# Editing a minibinder against a DUF2147 domain-containing protein

The target is a bacterial DUF2147 domain-containing protein.

Target sequence: MIKSALTLSLGLLSLAAHAQMSPVGLWRSIDDESKQPKAEIRISQNAAGGLSGVVERSLQNNPNTEPNCNLCTDDRKDKPKIGMEIIRGGQQSDGKAVWEGGKILDPENGKNYSLRLTPIDGGKKLEVRGFIGAPILGRTQTWIRVQ

Starting binder sequence: SAEELVRQVARAVDRLARVVLRARSMEEVVRFLEDFVREVERIFREHGAQHLGGALFDFAEAVYDHAAGPEGLTEEQFERAAREFLRRLARKLQ

A model of the two together, with the target as the first chain:
């Protein structure tokens, strides 16, 4: 009984460890220039493995911040940035802890970028790389796991 | 020094101009921009200026967007983007 319970616990820990090396969860984005927290983004995964990332809340208290994506050009135009789906799609690459093929919207300029997501630091951080054409033509932010 | 960094980047921009304005496909544009970004990122690392990476990406994006546009990349578009990029670098280094 006790040995069987320990075996099950080890199996559950293994599953939890795999979930942590995943982009799924609640993440805190950090502004590259100010180094201050910007927003919390919840990333979820559908049954086919595709990702969706939604801005759950803003961590900025600037009263001059435009609340709507007025520069967006698709279904998100003029919609509130809070609650907006900014990550769409993406699949895990061939046995690696890297997700590619999705898009990330920058609500500040209304542009969509190709997206690479890489969990790092045991899943405590997420490298979020938005790029054009090829991955080197982009920039990376590091998000901090909240959940 | 800040002046040396800006001079090195300006030379890299000139080298990019010589190839990207004659690119025959978006595949070539991407290759030229990759080489350019790799070179400027090295320059930034050597000067401890990695915080300028956003300005570099904004310039590369402008060149890419113009090249992908219906009329392609013109010399005037490139020069305007390059001038803004270099001015922005000089300002951030003051």
């Amino acid at each position: 009984m006790i040995k069987s319970a320990l075996t099950l616990s080890l199996g559950l820990l293994s599953l939890a460890a795999h979930a942590q090396m995943s982009p799924v969860g609640l993440w805190r984005s950090i502004d590259d220039e100010s180094k201050q927290p910007k927003a919390e983004i919840r990333i979820s995964q559908n049954a086919a493995g595709g990702l969706s990332g939604v801005v759950e809340r803003s961590l900025q208290n600037n009263p001059n911040t435009e609340p709507n994506c007025n520069l967006c050009t698709d279904d998100r135009k003029d919609k509130p940035k809070i609650g907006m789906e900014i990550i769409r799609g993406g699949q895990q690459s061939d046995g690696k802890a890297v997700w590619e093929g999705g898009k990330i919207l920058d609500p500040e300029n209304g542009k969509n970028y190709s997206l690479r997501l890489t969990p790092i630091d045991g899943g405590k951080k997420l490298e979020v790389r938005g790029f054009i054409g090829a991955p080197i033509l982009g920039r990376t932010q590091t998000w901090i796991r909240v959940q | 020094s800040a002046e040396e960094l800006v001079r090195q980047v300006a030379r890299a921009v000139d080298r990019l101009a010589r190839v990207v304005l004659r690119a025959r496909s978006m595949e070539e544009v991407v290759r030229f921009l990759e080489d350019f970004v790799r070179e400027v990122e090295r320059i930034f690392r050597e000067h401890g200026a990695q915080h300028l990476g956003g300005a570099l990406f904004d310039f590369a994006e402008a060149v890419y967007d113009h090249a992908a546009g219906p009329e392609g990349l013109t010399e005037e578009q490139f020069e305007r983007a390059a001038r803004e990029f270099l001015r922005r670098l000089a300002r951030k280094l003051q």

Every structure and every effect on binding described here is predicted by computer rather than measured.

## Step 1: Gly54Asn

Problem: Would Gly54Asn leave the binder holding the target any differently from the starting design?

Solution: Yes, it is predicted to bind more strongly. Gly54, in the binder's third helix, only grazes target Arg139, while asparagine also brushes target Asp32. A small polar amide plausibly suits these charged neighbours, though such light contacts do not fully explain the gain. The edit is kept, and this design becomes the parent sequence on which further edits are made.

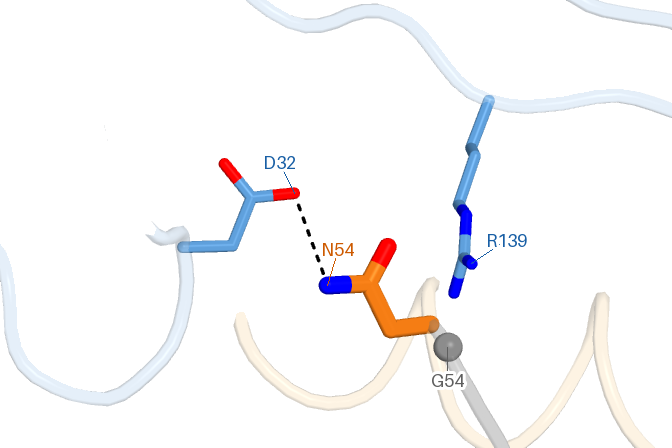
Gly54Asn beside target Asp32 and Arg139, with the old side chain in gray, the new one in orange and target residues in blue. Dashes in these pictures mark polar contacts in a single prediction; the text goes by what most predictions agree on, which may be fewer bonds.

## Step 2: Glu41Lys

Problem: Does Glu41Lys impair binding to the target?

Solution: Yes, predicted binding is impaired. Glu41, in the binder's second helix, has no lasting contact with the target. Lysine reverses its charge and lies close to target Arg129, so repulsion between positive groups is the likely cause. The edit is dropped.

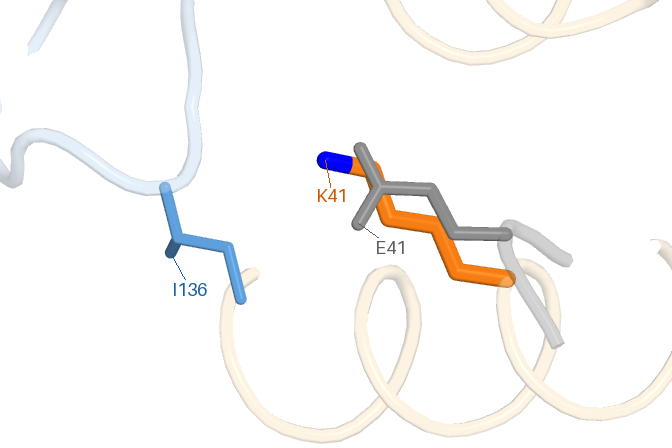
Glu41Lys, shown with target Ile136.

## Step 3: Glu61Ala

Problem: In which direction does binding move with Glu61Ala?

Solution: Sharply downward, by prediction. Glu61, in the binder's third helix, forms a salt bridge with target Lys111, hydrogen-bonds to target Tyr113, and rests against that tyrosine and target Ile132. With alanine, the binder can no longer be placed reliably on the target. A methyl group offers no charge, no hydrogen bond and little reach, which probably explains the loss. Glu61 stays.

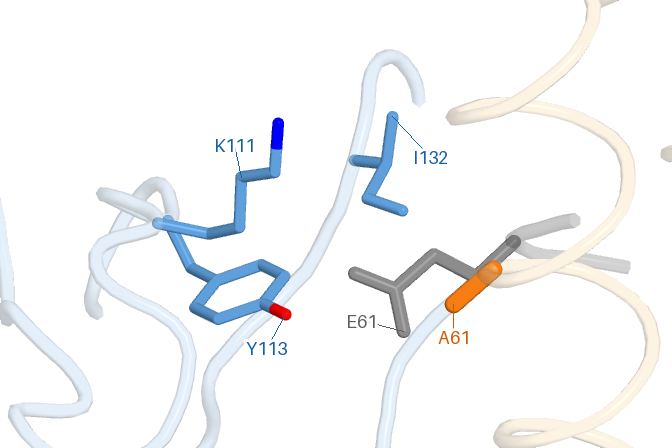
Glu61Ala with target Lys111, Tyr113 and Ile132.

## Step 4: Glu61Thr and Asp65Glu

Problem: Do Glu61Thr and Asp65Glu together strengthen or weaken the complex?

Solution: They greatly weaken the modelled complex. In the parent sequence, these third-helix acids pair with target Lys111; after the edits, no dependable binding arrangement emerges. Asp65Glu keeps its charge, whereas threonine is short and neutral, making Glu61Thr the likelier cause. The paired change cannot prove that, and neither edit is kept.

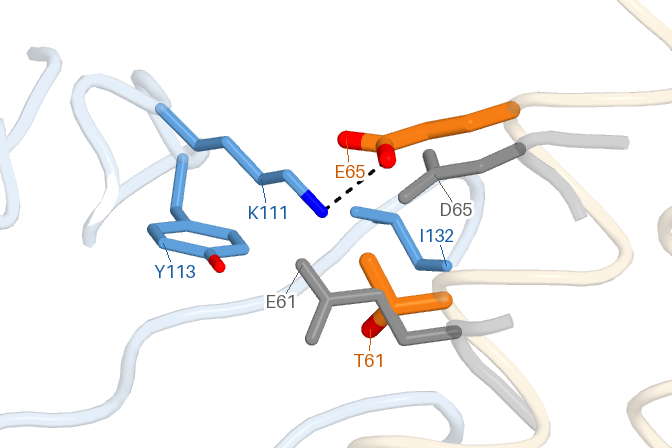
Glu61Thr and Asp65Glu with target Lys111, Tyr113 and Ile132.

## Step 5: Leu33Tyr and Asp58Val

Problem: Would a binder carrying Leu33Tyr and Asp58Val bind any differently from the parent sequence?

Solution: Yes, it is expected to bind far more weakly. Binder Leu33, in the second helix, lies against target Leu137, and binder Asp58, in the third, forms a salt bridge with target Arg139. The variant's position on the target is too uncertain to read new contacts. Tyrosine may crowd the nonpolar contact, and valine cannot pair with a charge, so either could be responsible. Both are discarded.

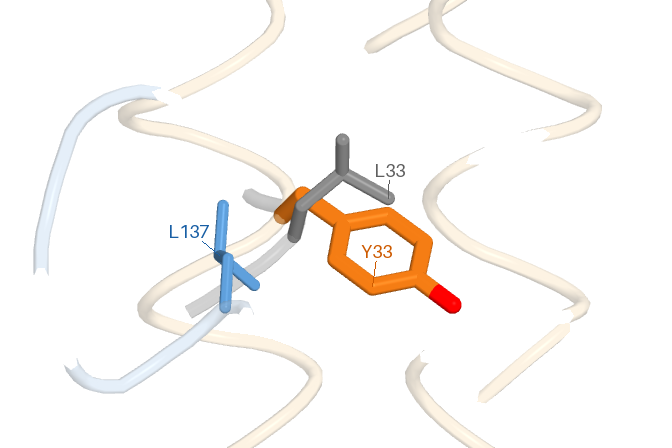
Leu33Tyr beside target Leu137.

## Step 6: Phe57Gln and Tyr64Ile

Problem: Does combining Phe57Gln with Tyr64Ile impair binding?

Solution: Yes, computed binding suffers. Phe57, in the binder's third helix, presses against target Ile132, Leu137, Gly138 and Arg139. Glutamine loses Ile132 but hydrogen-bonds to the target backbone at Ile136 and Gly138. Further along the helix, Ile64 meets target Ile132 as Tyr64 does.

Elsewhere, binder Glu61 gains a salt bridge with target Arg139, while binder Glu34 and Arg38 part from target Ala134 and Ile136, respectively. The new polar bonds apparently fail to repay the lost packing, although the effects of the edits are not separated here. The parent sequence stands.

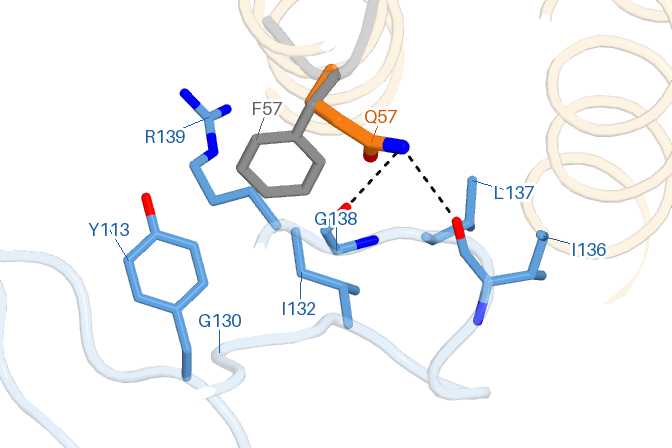
Phe57Gln among target residues including Ile132, Ile136, Leu137, Gly138 and Arg139.

## Step 7: Phe57Leu

Problem: Which way does binding move with Phe57Leu?

Solution: Steeply downward in the prediction. Leucine still reaches target Leu137 and Arg139 but gives up Ile132 and Gly138, and a new salt bridge from binder Glu61 to target Arg139 does not compensate. Being hydrophobic seems insufficient here; the site appears to need the breadth of the flat phenyl ring. Phe57 is retained.

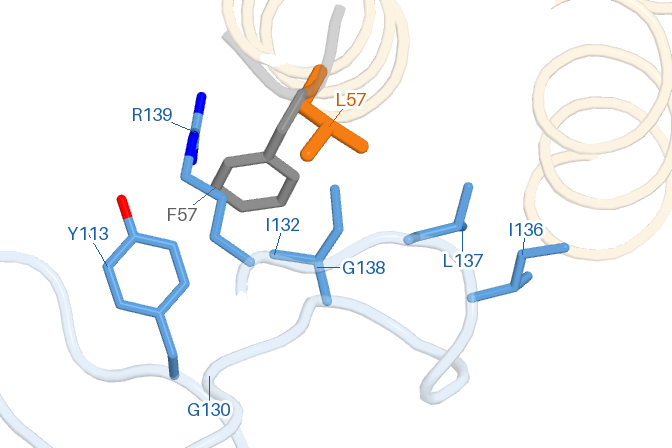
Phe57Leu with surrounding target residues, including Ile132, Leu137, Gly138 and Arg139.

## Step 8: Tyr64Val

Problem: Does Tyr64Val strengthen or weaken the complex?

Solution: It does neither, as modelled. Binder Tyr64 leans on target Ile132, whereas the shorter valine has no consistent partner. Meanwhile, binder Glu34 gains a hydrogen bond to the backbone of target Ala134, and binder Arg38 loses touch with target Ile136. Either the tyrosine contributes little or these shifts offset its loss. With no clear gain, the edit is not adopted.

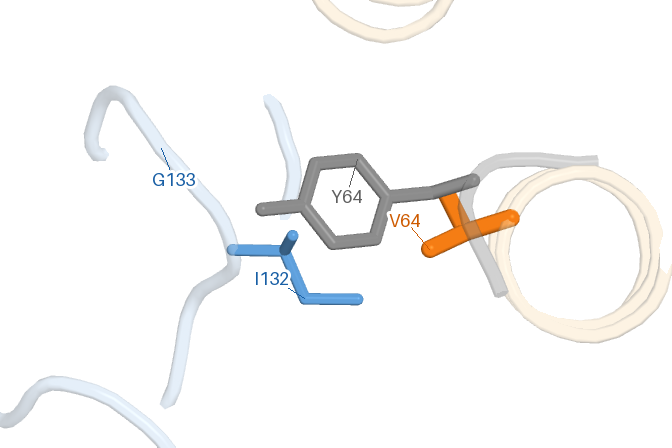
Tyr64Val with target Ile132 and Gly133.

## Step 9: Asn54Thr and Glu61Ala

Problem: Would Asn54Thr with Glu61Ala change how well the binder holds the target?

Solution: Yes, the predicted hold is far weaker. The edits remove the amide that brushes target Asp32 and Arg139 and the acid that engages target Lys111 and Tyr113, and no trustworthy bound structure results. Glu61Ala alone causes a large loss in step 3, so this outcome says little about threonine at binder position 54. Neither edit goes forward.

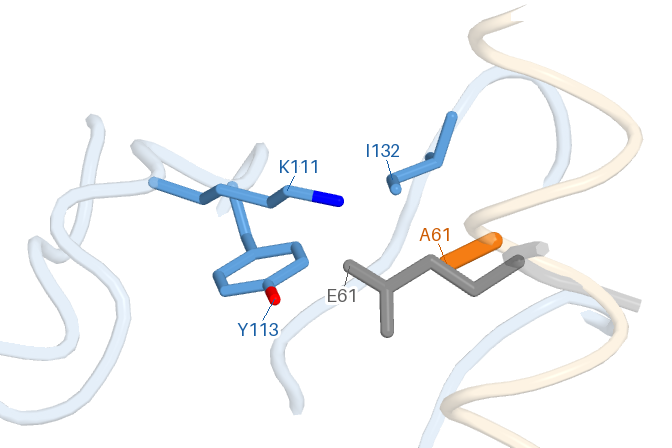
Glu61Ala, shown with target Lys111, Tyr113 and Ile132.

## Step 10: Glu61Phe

Problem: Is binding impaired by Glu61Phe?

Solution: Yes, the prediction is a severe impairment. Phenylalanine sits against target Lys111, Tyr113 and Ile132, the same neighbours as glutamate, but makes neither the salt bridge nor the hydrogen bond. Binder Glu34 also loses target Ala134, and binder Phe57 loses target Ile132. Filling the space thus appears to be no substitute for the carboxylate's chemistry. The parent sequence keeps Glu61.

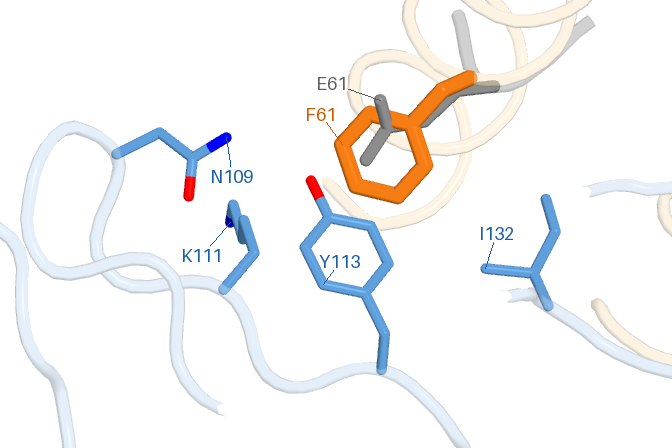
Glu61Phe among target Asn109, Lys111, Tyr113 and Ile132.

## Step 11: Lys92His

Problem: Where does Lys92His take binding?

Solution: Nowhere; predicted binding stays about level. Lys92, in the binder's fourth helix, forms a salt bridge with target Glu33 in the starting design, but has no persistent contact in the parent sequence. Histidine has none either, so there is probably little to lose or gain. Lys92 remains.

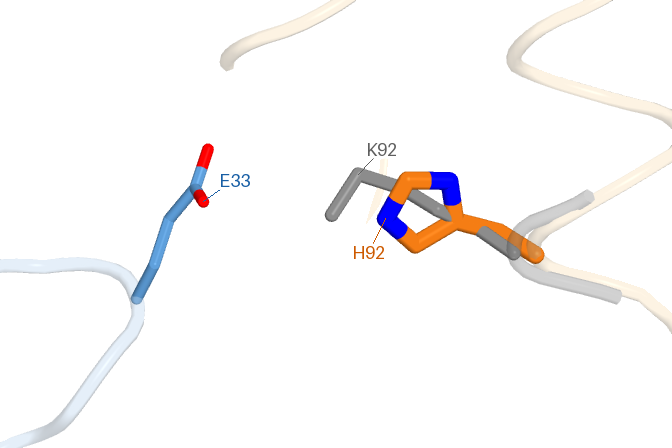
Lys92His, shown with target Glu33.

## Step 12: Phe57Tyr

Problem: Does Phe57Tyr make the complex stronger or weaker?

Solution: Much weaker, according to the computation. Tyrosine adds only a hydroxyl, yet the ring loses target Ile132 and Leu137 while keeping Gly138 and Arg139. A hydroxyl needs room and is costly to bury without a partner, which may push the ring off its nonpolar neighbours. The edit is set aside.

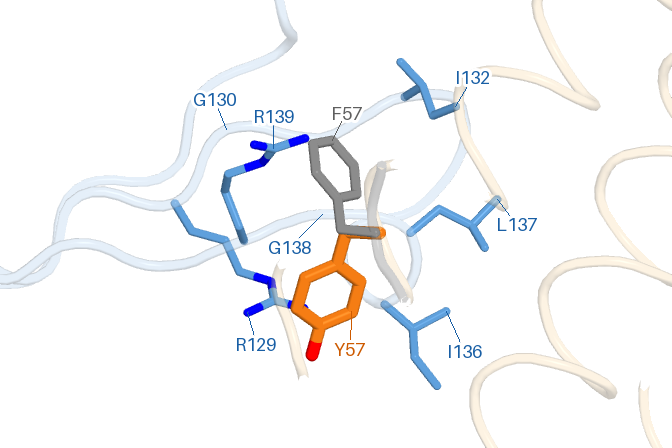
Phe57Tyr among target residues including Arg129, Ile132, Leu137, Gly138 and Arg139.

## Step 13: Val37Leu and Glu61Trp

Problem: Would Val37Leu and Glu61Trp leave binding any different from that of the parent sequence?

Solution: Yes, it is predicted to be much weaker. Val37, in the binder's second helix, nestles against target Ile136 and Leu137, while binder Glu61 bonds with target Lys111 and Tyr113. With both enlarged, the binder finds no convincing seat on the target. Losing the glutamate could suffice, given the earlier steps, so the effect of Val37Leu itself is unknown. Both edits are dropped.

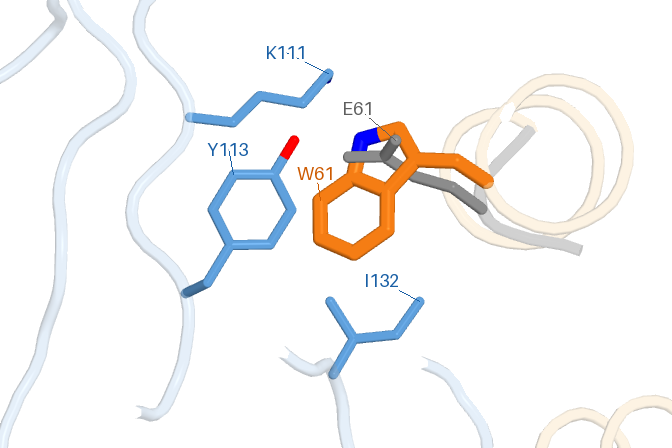
Glu61Trp with target Lys111, Tyr113 and Ile132.

## Step 14: Lys92Ala

Problem: Does Lys92Ala impair binding?

Solution: No; modelled binding is left essentially intact. Neither lysine nor alanine at this binder position keeps a regular contact with the target. Together with the histidine result, this suggests that neither length nor positive charge matters much here. The parent sequence is unchanged.

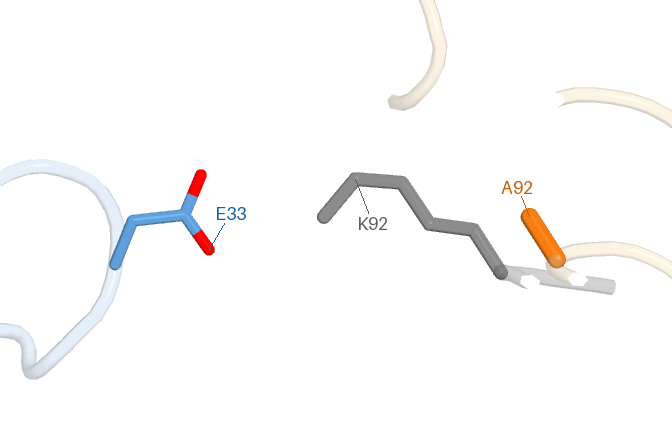
Lys92Ala, shown with target Glu33.

## Step 15: Leu33Tyr and Arg88His

Problem: In which direction do Leu33Tyr and Arg88His move binding?

Solution: Far downward, as computed. Binder Leu33 touches target Leu137, whereas Arg88, in the binder's fourth helix, has no stable target partner in the parent sequence. The variant yields no reliable arrangement of the complex. Leu33Tyr also features in the large loss of step 5, which casts suspicion on its bulky, more polar ring, but it is not tested alone. Neither edit is retained.

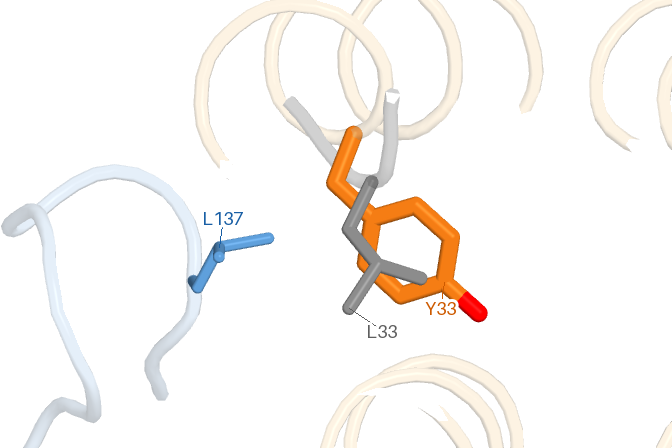
Leu33Tyr, shown with target Leu137.

## Step 16: Asn54His

Problem: Is the complex strengthened or weakened by Asn54His?

Solution: It is predicted to be weakened. Binder Asn54 only skims target Asp32 and Arg139, while histidine hydrogen-bonds to Asp32 and lies against target Asp32, Glu33 and Arg139. However, binder Phe57 loses its contact with target Ile132. The larger side chain may gain its local contacts at the expense of more valuable packing nearby. Asn54 stays.

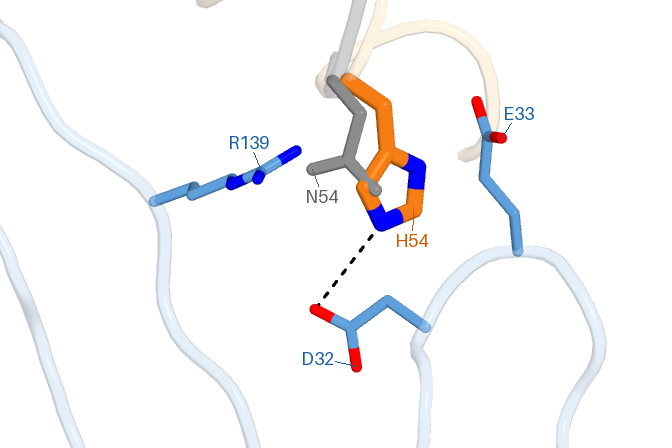
Asn54His beside target Asp32, Glu33 and Arg139.

## Step 17: Val30Asn

Problem: Would Val30Asn make the binder grip the target any differently?

Solution: Yes, the expected grip is weaker. Val30, in the binder's second helix, lightly touches target Gly133, Ala134 and Leu137. Asparagine keeps faint contact with Gly133 and Leu137 only. A polar amide may be poorly matched to this nonpolar loop, although the small change in contacts makes that explanation tentative. The edit is not kept.

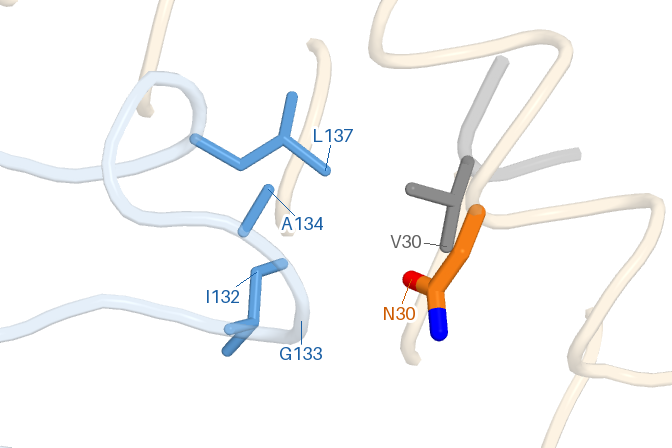
Val30Asn with target Ile132, Gly133, Ala134 and Leu137.

## Step 18: Ala60Val and Glu75Arg

Problem: Do Ala60Val and Glu75Arg impair binding?

Solution: No, they greatly improve predicted binding. Ala60, in the binder's third helix, scarcely reaches target Ile132, whereas valine settles against target Leu137. Position 75, in the binder's fourth helix, has no sustained target contact as either glutamate or arginine. Added hydrophobic packing is the more visible explanation, but the charge reversal could also contribute, and neither edit is tested alone. Both are carried forward.

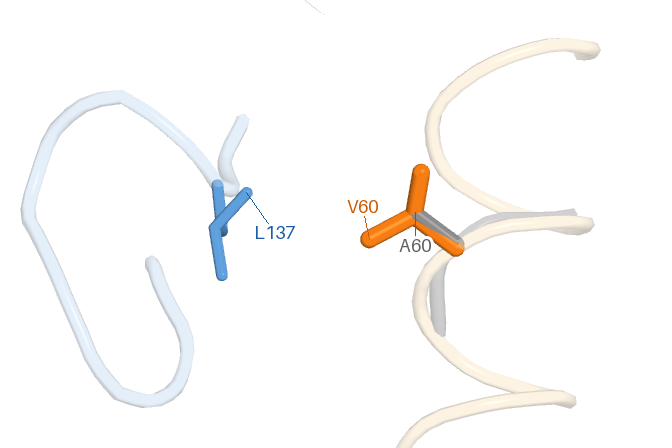
Ala60Val beside target Leu137.

## The design with Gly54Asn, Ala60Val and Glu75Arg

The best design overall combines these edits and is predicted to bind far better than the starting design.

Final binder sequence: SAEELVRQVARAVDRLARVVLRARSMEEVVRFLEDFVREVERIFREHGAQHLGNALFDFVEAVYDHAAGPEGLTREQFERAAREFLRRLARKLQ

Its interface is modelled with confidence. Binder Asn54 now hydrogen-bonds to target Arg139, binder Val30 rests on target Gly133, and binder Arg88 forms a salt bridge with target Glu33.

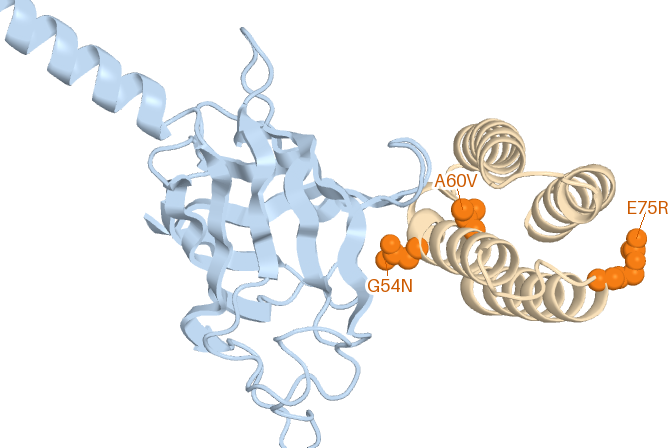
The whole final complex, with the target in pale blue, the binder in pale orange and the side chains that differ from the start as orange spheres.

## What this target wants from a binder

The predictions favor closely fitted nonpolar packing on the target loop from Ile132 to Leu137, flanked by acids facing target Lys111 and Arg139. The clearest preferences on the binder are phenylalanine at 57, where even leucine and tyrosine fare far worse, and glutamate at 61, which pairs with target Lys111 and Tyr113. Binder Asp58 and Asp65 supply further salt bridges, though their individual worth is untested.

Around the loop, the favored binder has aliphatic side chains at Val30, Leu33, Val37 and Val60, the last introduced together with Arg75, while Glu34 and Arg38 add packing. At binder position 54, asparagine is preferred to glycine or histidine. Binder positions 64 and 92 tolerate the single edits tried.

The predictions argue against replacing binder Phe57 or Glu61, placing a positive charge near target Arg129, or introducing asparagine at binder position 30 and, less certainly, tyrosine at 33. They also suggest that a new hydrogen bond is a poor trade when it loosens the packing on the target's loop.